The starting design is a three-helix minibinder, modelled against a bacterial SRPBCC family protein. Its third helix lies in a largely hydrophobic cleft, with target helices along the sides and strands beneath. The second helix rests against one rim, and the first brushes the other.

Target sequence: MTTYSSKPVDVAMPASTVFDRISSLDTFQERINQLPEEVKAKIGSVTFTEDTIVINAAPMGDMTLRVTERVPAKRLALTAENAPVPIVLSVNLNEKDADTTEVITSIDVEMPAMLRPMVGPKLQEAAEKFGDMIKNLAFVK

Starting binder: MNKEEIKKEIKDFEKSLDEDDFEKAKEAFDELIKELDNSEDEDEVFEQFYLIMFIFFLKFILNL

Predicted starting complex, target first:
């Protein structure tokens, strides 16, 4: 299992607030429902429940990310089900003070070593973008 | 966040997508840019951009 992690990003919220906002996956479904119809048509089938994200990832079909770790104010992890290789997405929180949380996001992938030189840089870039996305999604109420 | 900053992030993000997802993402982002020009609540539209980016990010990760 190879880990690709973001640089730390600071969010101006307590860690419990960040955690509560990112761990309640079903609240993101309401935001999806509010998207313009033209936009919904382009993103394809996606459903957020309390513990899962089901997304059509053609050509693979519908794939499920399931919450497998929930450590309040510290860690959220989602594991891909039926993926061709093991994949874990995680968000790690470290409260720097009462009003600021350090966020580090990670992508854990088990892939054949011969593919790592080709895919590794893409995954590192993806891990950085994951961190930026979580920072901005934490402000979604 | 302002309109020019989000456009730059969109361009950088789109480069990481495969050809099919690039087309779909670009069309979705182009629609949201129109909404941004007409919206009274730009923060809400910015949140929508990040949600869409996250959805396409998941598609990318799951298709490795």
């Amino acid at each position: 299992m190879t880990t690709y992690s973001s640089k730390p990003v600071d969010v101006a919220m307590p860690a419990s607030t960040v955690f509560d906002r990112i761990s309640s996956l079903d609240t993101f479904q309401e935001r999806i429902n509010q998207l313009p119809e033209e936009v919904k048509a382009k993103i394809g089938s996606v459903t957020f429940t309390e513990d899962t994200i089901v997304i059509n990832a053609a050509p693979m079909g519908d794939m499920t990310l399931r919450v497998t770790e929930r450590v309040p104010a510290k860690r959220l992890a989602l594991t891909a089900e039926n993926a061709p290789v093991p994949i874990v997405l995680s968000v790690n929180l470290n409260e720097k003070d009462a009003d600021t949380t350090e966020v580090i996001t990670s992508i854990d992938v088990e892939m054949p070593a011969m593919l790592r030189p080709m895919v590794g840089p893409k995954l590192q870039e993806a891990a950085e973008k994951f961190g930026d996305m979580i920072k901005n999604l934490a402000f979604v109420k | 966040m302002n309109k020019e900053e989000i456009k730059k992030e969109i361009k950088d993000f789109e480069k990481s997508l495969d050809e099919d997802d690039f087309e779909k993402a670009k069309e979705a982002f182009d629609e949201l840019i129109k909404e941004l020009d007409n919206s009274e609540d730009e923060d809400e539209v910015f949140e929508q951009f990040y949600l869409i980016m996250f959805i396409f990010f998941l598609k990318f990760i799951l298709n490795l």

All structures and binding changes here come from computation, not from the lab. Each variant is built on, and compared with, the best design so far, which I call the baseline.

The first variant swaps Met53 to Ile and Phe57 to Ser. Met53 only grazes the target's Met133, while Phe57 sits among its Ile107, Ala126, Phe130 and Met133. With these swaps, predicted affinity slips. Ile53 finds no steady partner, and Ser57 keeps only Met133. A small hydroxyl side chain probably leaves the ring's greasy pocket underfilled, though either swap could contribute.

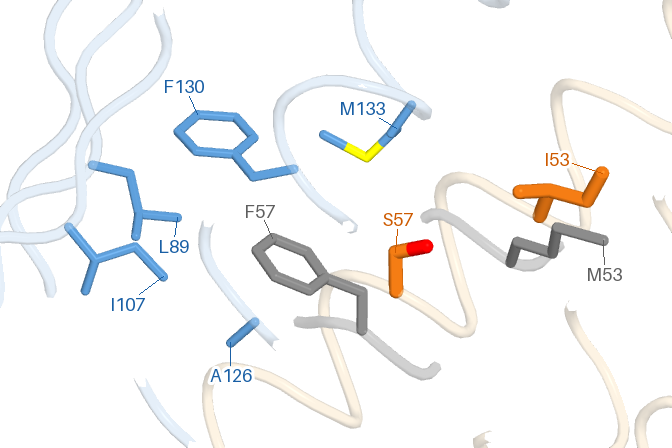
Phe57 to Ser and Met53 to Ile near the target's Ile107, Phe130 and Met133, with old side chains gray, new ones orange and target residues blue. Only one of the repeated predictions is pictured each time, with dashes for its possible hydrogen bonds; the text counts only contacts that most of the models share.

Next come Leu51 to Asp and Asn63 to Tyr. Leu51 lies against the target's Phe28, Arg31 and Ile32, and Asn63 hydrogen-bonds to the backbone of target Ala58. This binder underperforms the baseline in the prediction. Asp51 forms a salt bridge with Arg31 but loses Ile32, and Tyr63 touches Ala57 and Ala58 without the hydrogen bond. The new ion pair may not repay the cost of stripping water from a carboxylate in a nonpolar spot.

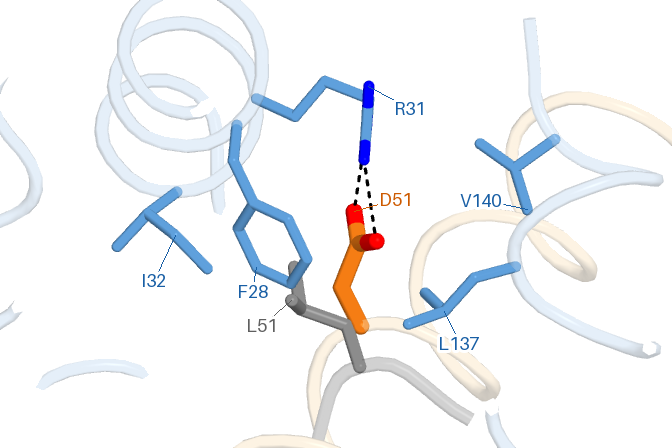
Leu51 to Asp beside the target's Phe28, Arg31 and Ile32.

Another variant pairs Leu32 to Ile with Phe60 to His. Leu32 rests on the target's Pro36 and Val39, and Phe60 on its Ala126. Following these swaps, the target is expected to be bound about as well as before. Ile32 keeps both partners, as suits a similarly hydrophobic isomer. His60 makes no lasting contact, which suggests the phenyl ring there contributes little.

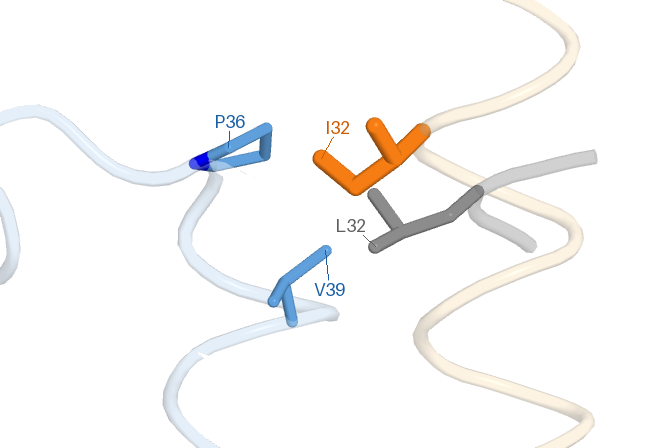
Leu32 to Ile next to the target's Pro36 and Val39.

Toward the binder's C-terminus, Lys59 goes to Arg and Leu64 to Met. Lys59 hydrogen-bonds to the target backbone at Ile43 and Asn56, and Leu64 touches target Leu123. For binding, the computed result is rough parity with the baseline. Arg59 keeps the bond to Ile43 and trades the one to Asn56 for packing on Ala57, while Met64 reaches both Lys122 and Leu123. Each swap preserves its residue's character, which probably explains the tolerance.

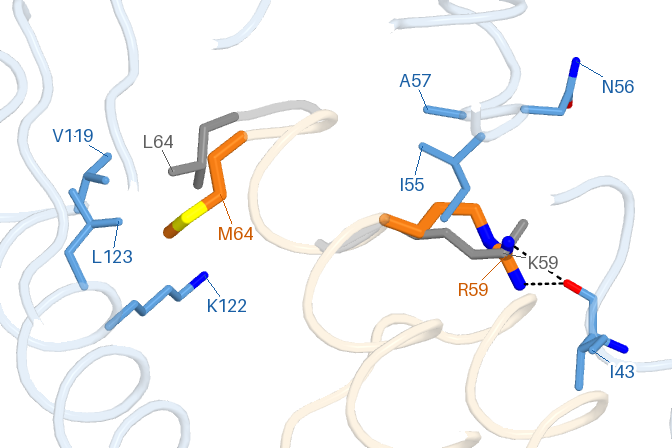
Lys59 to Arg and Leu64 to Met with the target's Ile43, Asn56, Ala57, Lys122 and Leu123.

Phe54 to Lys is then combined with Leu62 to Val. Phe54 nestles among the target's Phe48, Phe130, Met133 and Leu137, and Leu62 meets its Met63 and Leu65. Relative to the baseline, the pair greatly weakens the modelled association. No reliable pose emerges, so there are no new contacts to read. An amine in that oily pocket is a likely problem, but the shorter valine may hurt too.

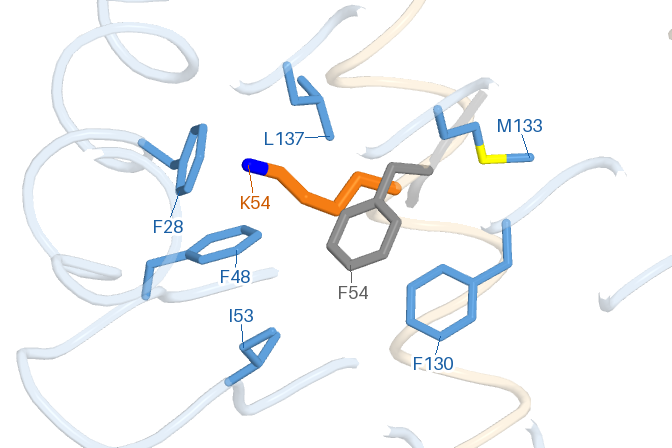
Phe54 to Lys, laid onto the baseline's pose, among the target's Phe48, Phe130, Met133 and Leu137.

The next variant takes Phe54 to Met and Leu58 to Glu. Phe54 occupies the same pocket, and Leu58 contacts Ile53 and Leu65 on the target's strands. If both swaps are made, the binder is predicted to bind far worse. Again it cannot be placed with confidence. Methionine is at least hydrophobic, so I suspect the glutamate, which would face nonpolar side chains, though losing the ring could also matter.

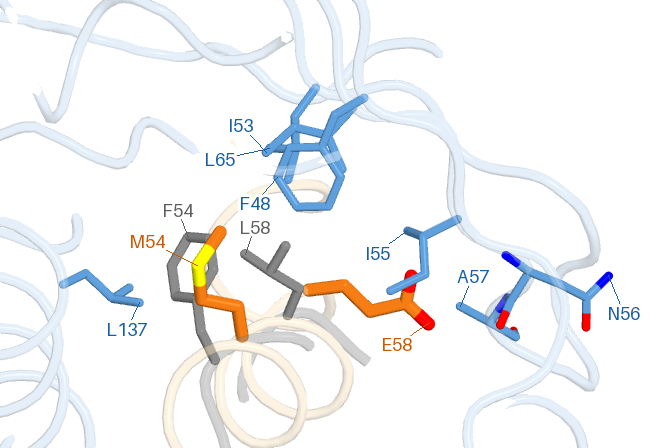
Phe54 to Met and Leu58 to Glu, laid onto the baseline's pose, near the target's Phe48, Ile53 and Leu65.

On the binder's first helix, Glu9 goes to Leu. The glutamate has no stable contact with the target. With this single swap, predicted affinity climbs, and Leu9 joins the baseline. The leucine merely brushes target Asn136, too little to explain the gain. Elsewhere, the binder's Ser16 now meets Lys129 and its Glu47 meets Phe139, while Phe54 loses some packing, so a subtle reseating may be responsible.

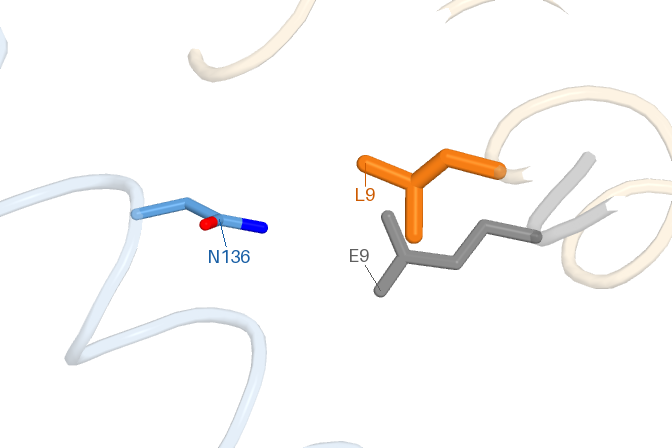
Glu9 to Leu near the target's Asn136.

Back in the cleft, Ile61 goes to Val. In the current baseline, Ile61 leans on the target's Ile107 and Ala126. This binder roughly matches the baseline in modelled binding, and Ile61 stays. Valine only skims those residues and Leu89, so the site apparently tolerates losing one carbon when the side chain remains nonpolar.

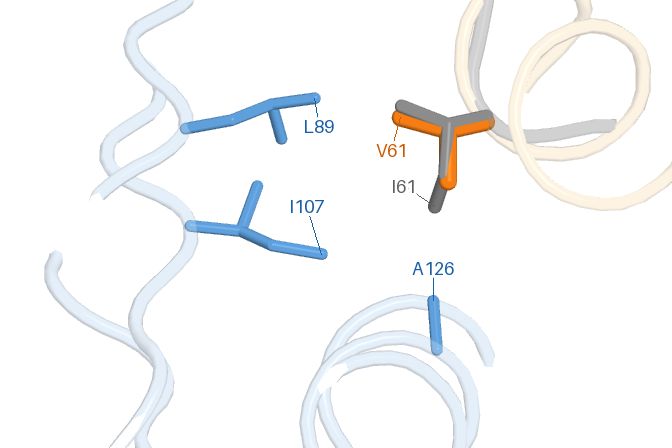
Ile61 to Val with the target's Leu89, Ile107 and Ala126.

Leu58 to Asp comes next, together with Leu62 to Val. These leucines cover the target's strands, the first at Ile53 and Leu65, the second at Met63 and Leu65. Following the swaps, the target is expected to be bound much more poorly, and no trustworthy pose is found. Both acids tried at position 58 accompany a collapse, consistent with a floor that rejects charge. So do both appearances of Val62, however, and neither position is tested alone.

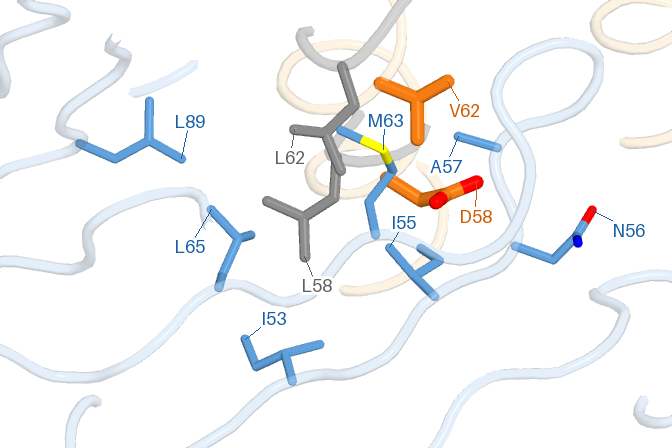
Leu62 to Val and Leu58 to Asp, laid onto the baseline's pose, over the target's Ile53, Met63 and Leu65.

The following variant swaps Ser16 to Leu and Glu47 to Phe. Ser16 touches target Lys129, while Glu47 forms a salt bridge with Arg31 and contacts Phe139 and Val140. The computed result for binding is a gain over the baseline, and both swaps are carried forward. Leu16 settles on the target's Glu125 and Ala126, and Phe47 spreads across its Phe28, Arg31, Leu137 and Val140. Covering more nonpolar surface seems to outweigh the lost salt bridge, though the two swaps' shares cannot be separated.

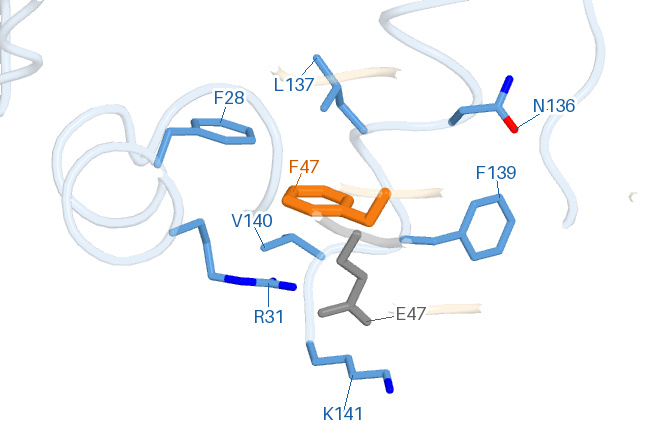
Glu47 to Phe among the target's Phe28, Arg31, Leu137 and Val140.

Then Glu31 goes to Ile and Phe47 to Gln. Glu31 lies against the target's Val39 and its like-charged Glu38, and Phe47 covers the patch just described. Relative to the baseline, the swaps weaken the predicted association. Ile31 keeps both neighbors without the charge clash, but Gln47 holds only Val140, and the binder's Tyr50 and Leu51 lose Leu137. That points to the missing ring, without clearing the isoleucine.

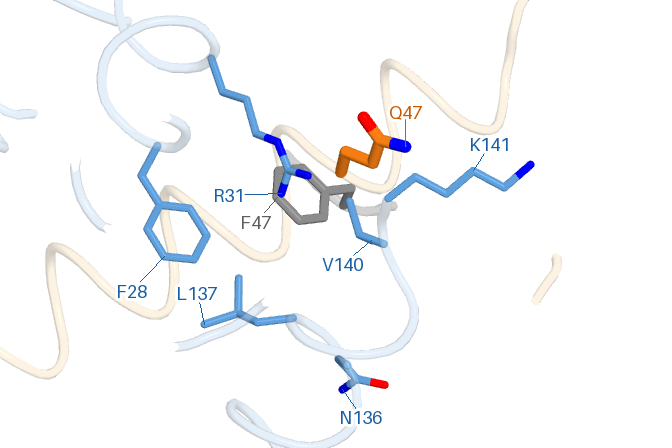
Phe47 to Gln near the target's Phe28, Arg31, Leu137 and Val140.

Near the start of the binder's third helix, Asp43 goes to Glu and Gln48 to Glu. Asp43 has no regular target partner, and Gln48 touches target Leu35. If these swaps are made, the binder is expected to bind better, so both enter the baseline. Glu43 still makes no steady contact and Glu48 still rests on Leu35, so the contacts do not explain it. Glutamate's stronger helix preference over aspartate, or attraction to target Arg31, might help.

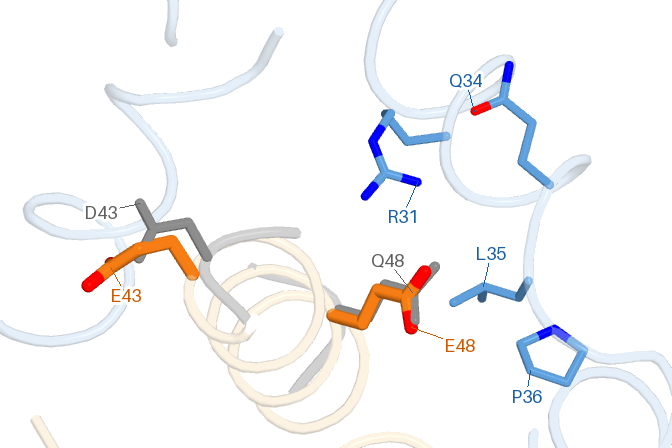
Gln48 to Glu and Asp43 to Glu near the target's Arg31, Gln34 and Leu35.

Tyr50 to Thr is tried on its own. The tyrosine lies along the target's Met133 and Asn136. With this swap, predicted affinity drops sharply. Thr50 still reaches both residues and even adds Leu137, but the binder's Ile52 loses Leu35 and its Ile61 loses Leu89. A short, branched side chain probably covers less surface than the ring and suits the helix less well, which a list of neighbors would not show.

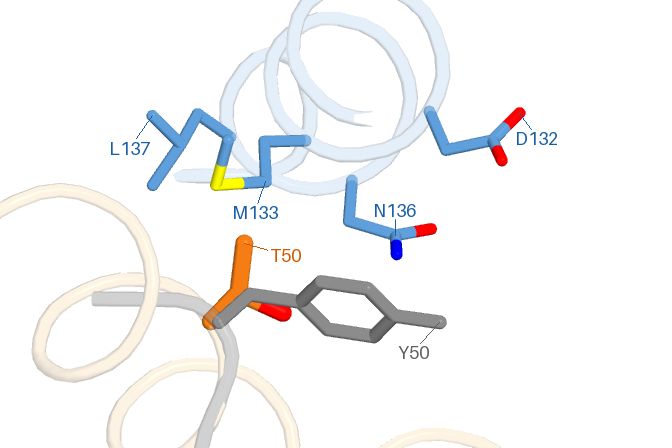
Tyr50 to Thr beside the target's Met133, Asn136 and Leu137.

Glu31 to Arg is paired with Asn63 to Gly. Glu31 sits against target Glu38, and Asn63 now hydrogen-bonds to the target backbone at both Ala57 and Ala58. This binder falls far short of the baseline in modelled binding. Arg31 of the binder makes a salt bridge with Glu38 and packs against Pro36 and Val39, whereas Gly63 only grazes the target's loop. The binder's Asp12 also loses its salt bridge to Lys129. Glycine plausibly removes an anchor and loosens the helix end, although the arginine may share the blame.

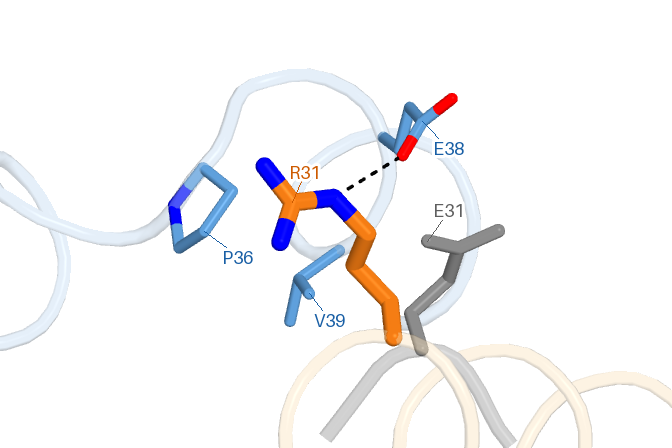
Glu31 to Arg with the target's Pro36, Glu38 and Val39.

Another variant combines Glu31 to Ile with Tyr50 to Thr, replacing the acid beside target Glu38 and the ring on Met133 and Asn136. Following these swaps, the target is expected to be bound worse than by the baseline. Ile31 contacts Glu38 and Val39, and Thr50 repeats its earlier contacts. The loss is milder than with Thr50 alone, hinting that isoleucine helps in this background, perhaps by removing the repulsion.

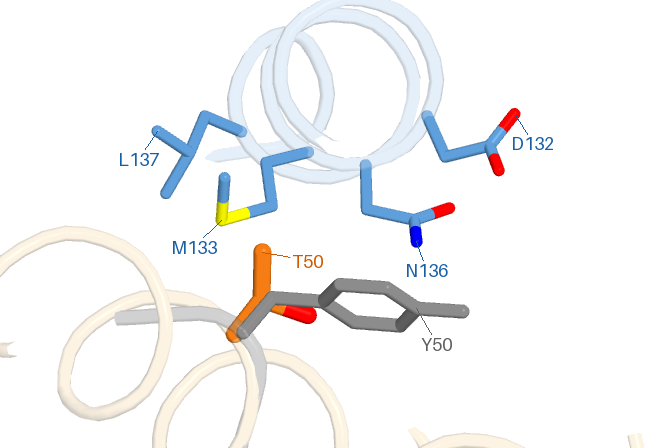
Tyr50 to Thr with the target's Asp132, Met133, Asn136 and Leu137.

Tyr50 to Thr is also joined with Leu64 to Gln. Tyr50 covers the target's Met133 and Asn136, and Leu64 tucks against its Val109 and Leu123. The computed result for binding is a large loss relative to the baseline. Thr50 gains a hydrogen bond to Asn136, while Gln64 leaves the leucine's partners and just skims Val119. Since threonine alone is comparably costly, the glutamine's own effect is unclear.

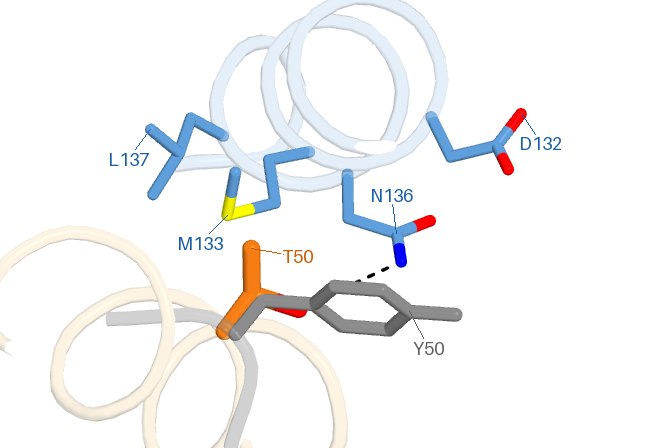
Tyr50 to Thr near the target's Met133, Asn136 and Leu137.

The best design overall carries Glu9 to Leu, Ser16 to Leu, Asp43 to Glu, Glu47 to Phe and Gln48 to Glu. It is predicted to bind far better than the start, with a confidently modelled interface.

Final binder: MNKEEIKKLIKDFEKLLDEDDFEKAKEAFDELIKELDNSEDEEEVFFEFYLIMFIFFLKFILNL

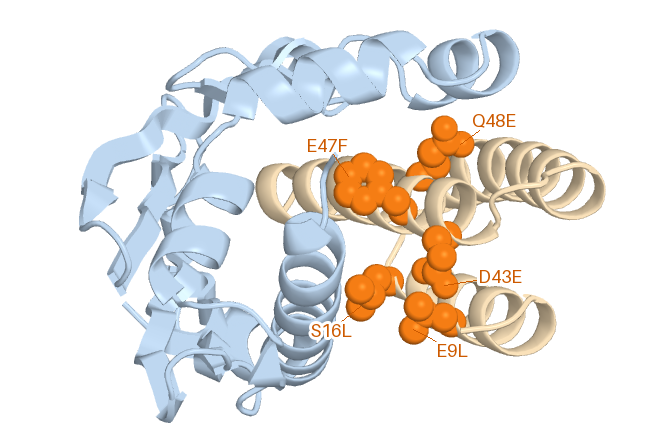
The final complex, with the target pale blue, the binder pale orange and the side chains that differ from the start as orange spheres.

For this target, the predictions favor a helix that fills the cleft with large nonpolar side chains. The clearest single case is binder Tyr50 against target Met133 and Asn136. Paired swaps support aromatic rings at binder positions 47, 54 and 57, leucines at 51, 58 and 62, and an asparagine at 63 to hydrogen-bond with the target backbone. Around the edges, they favor leucine at 9 and, with less certainty, leucine at 16 and glutamates at 43 and 48. Binder positions 32, 59, 60, 61 and 64 accept modest substitutions.

The predictions argue against putting charge into the cleft, shrinking its aromatic rings to small polar groups, and placing glycine at 63. A new salt bridge or hydrogen bond never rescues a variant here, so the choice they favor is to keep the hydrophobic packing and extend it along the rim.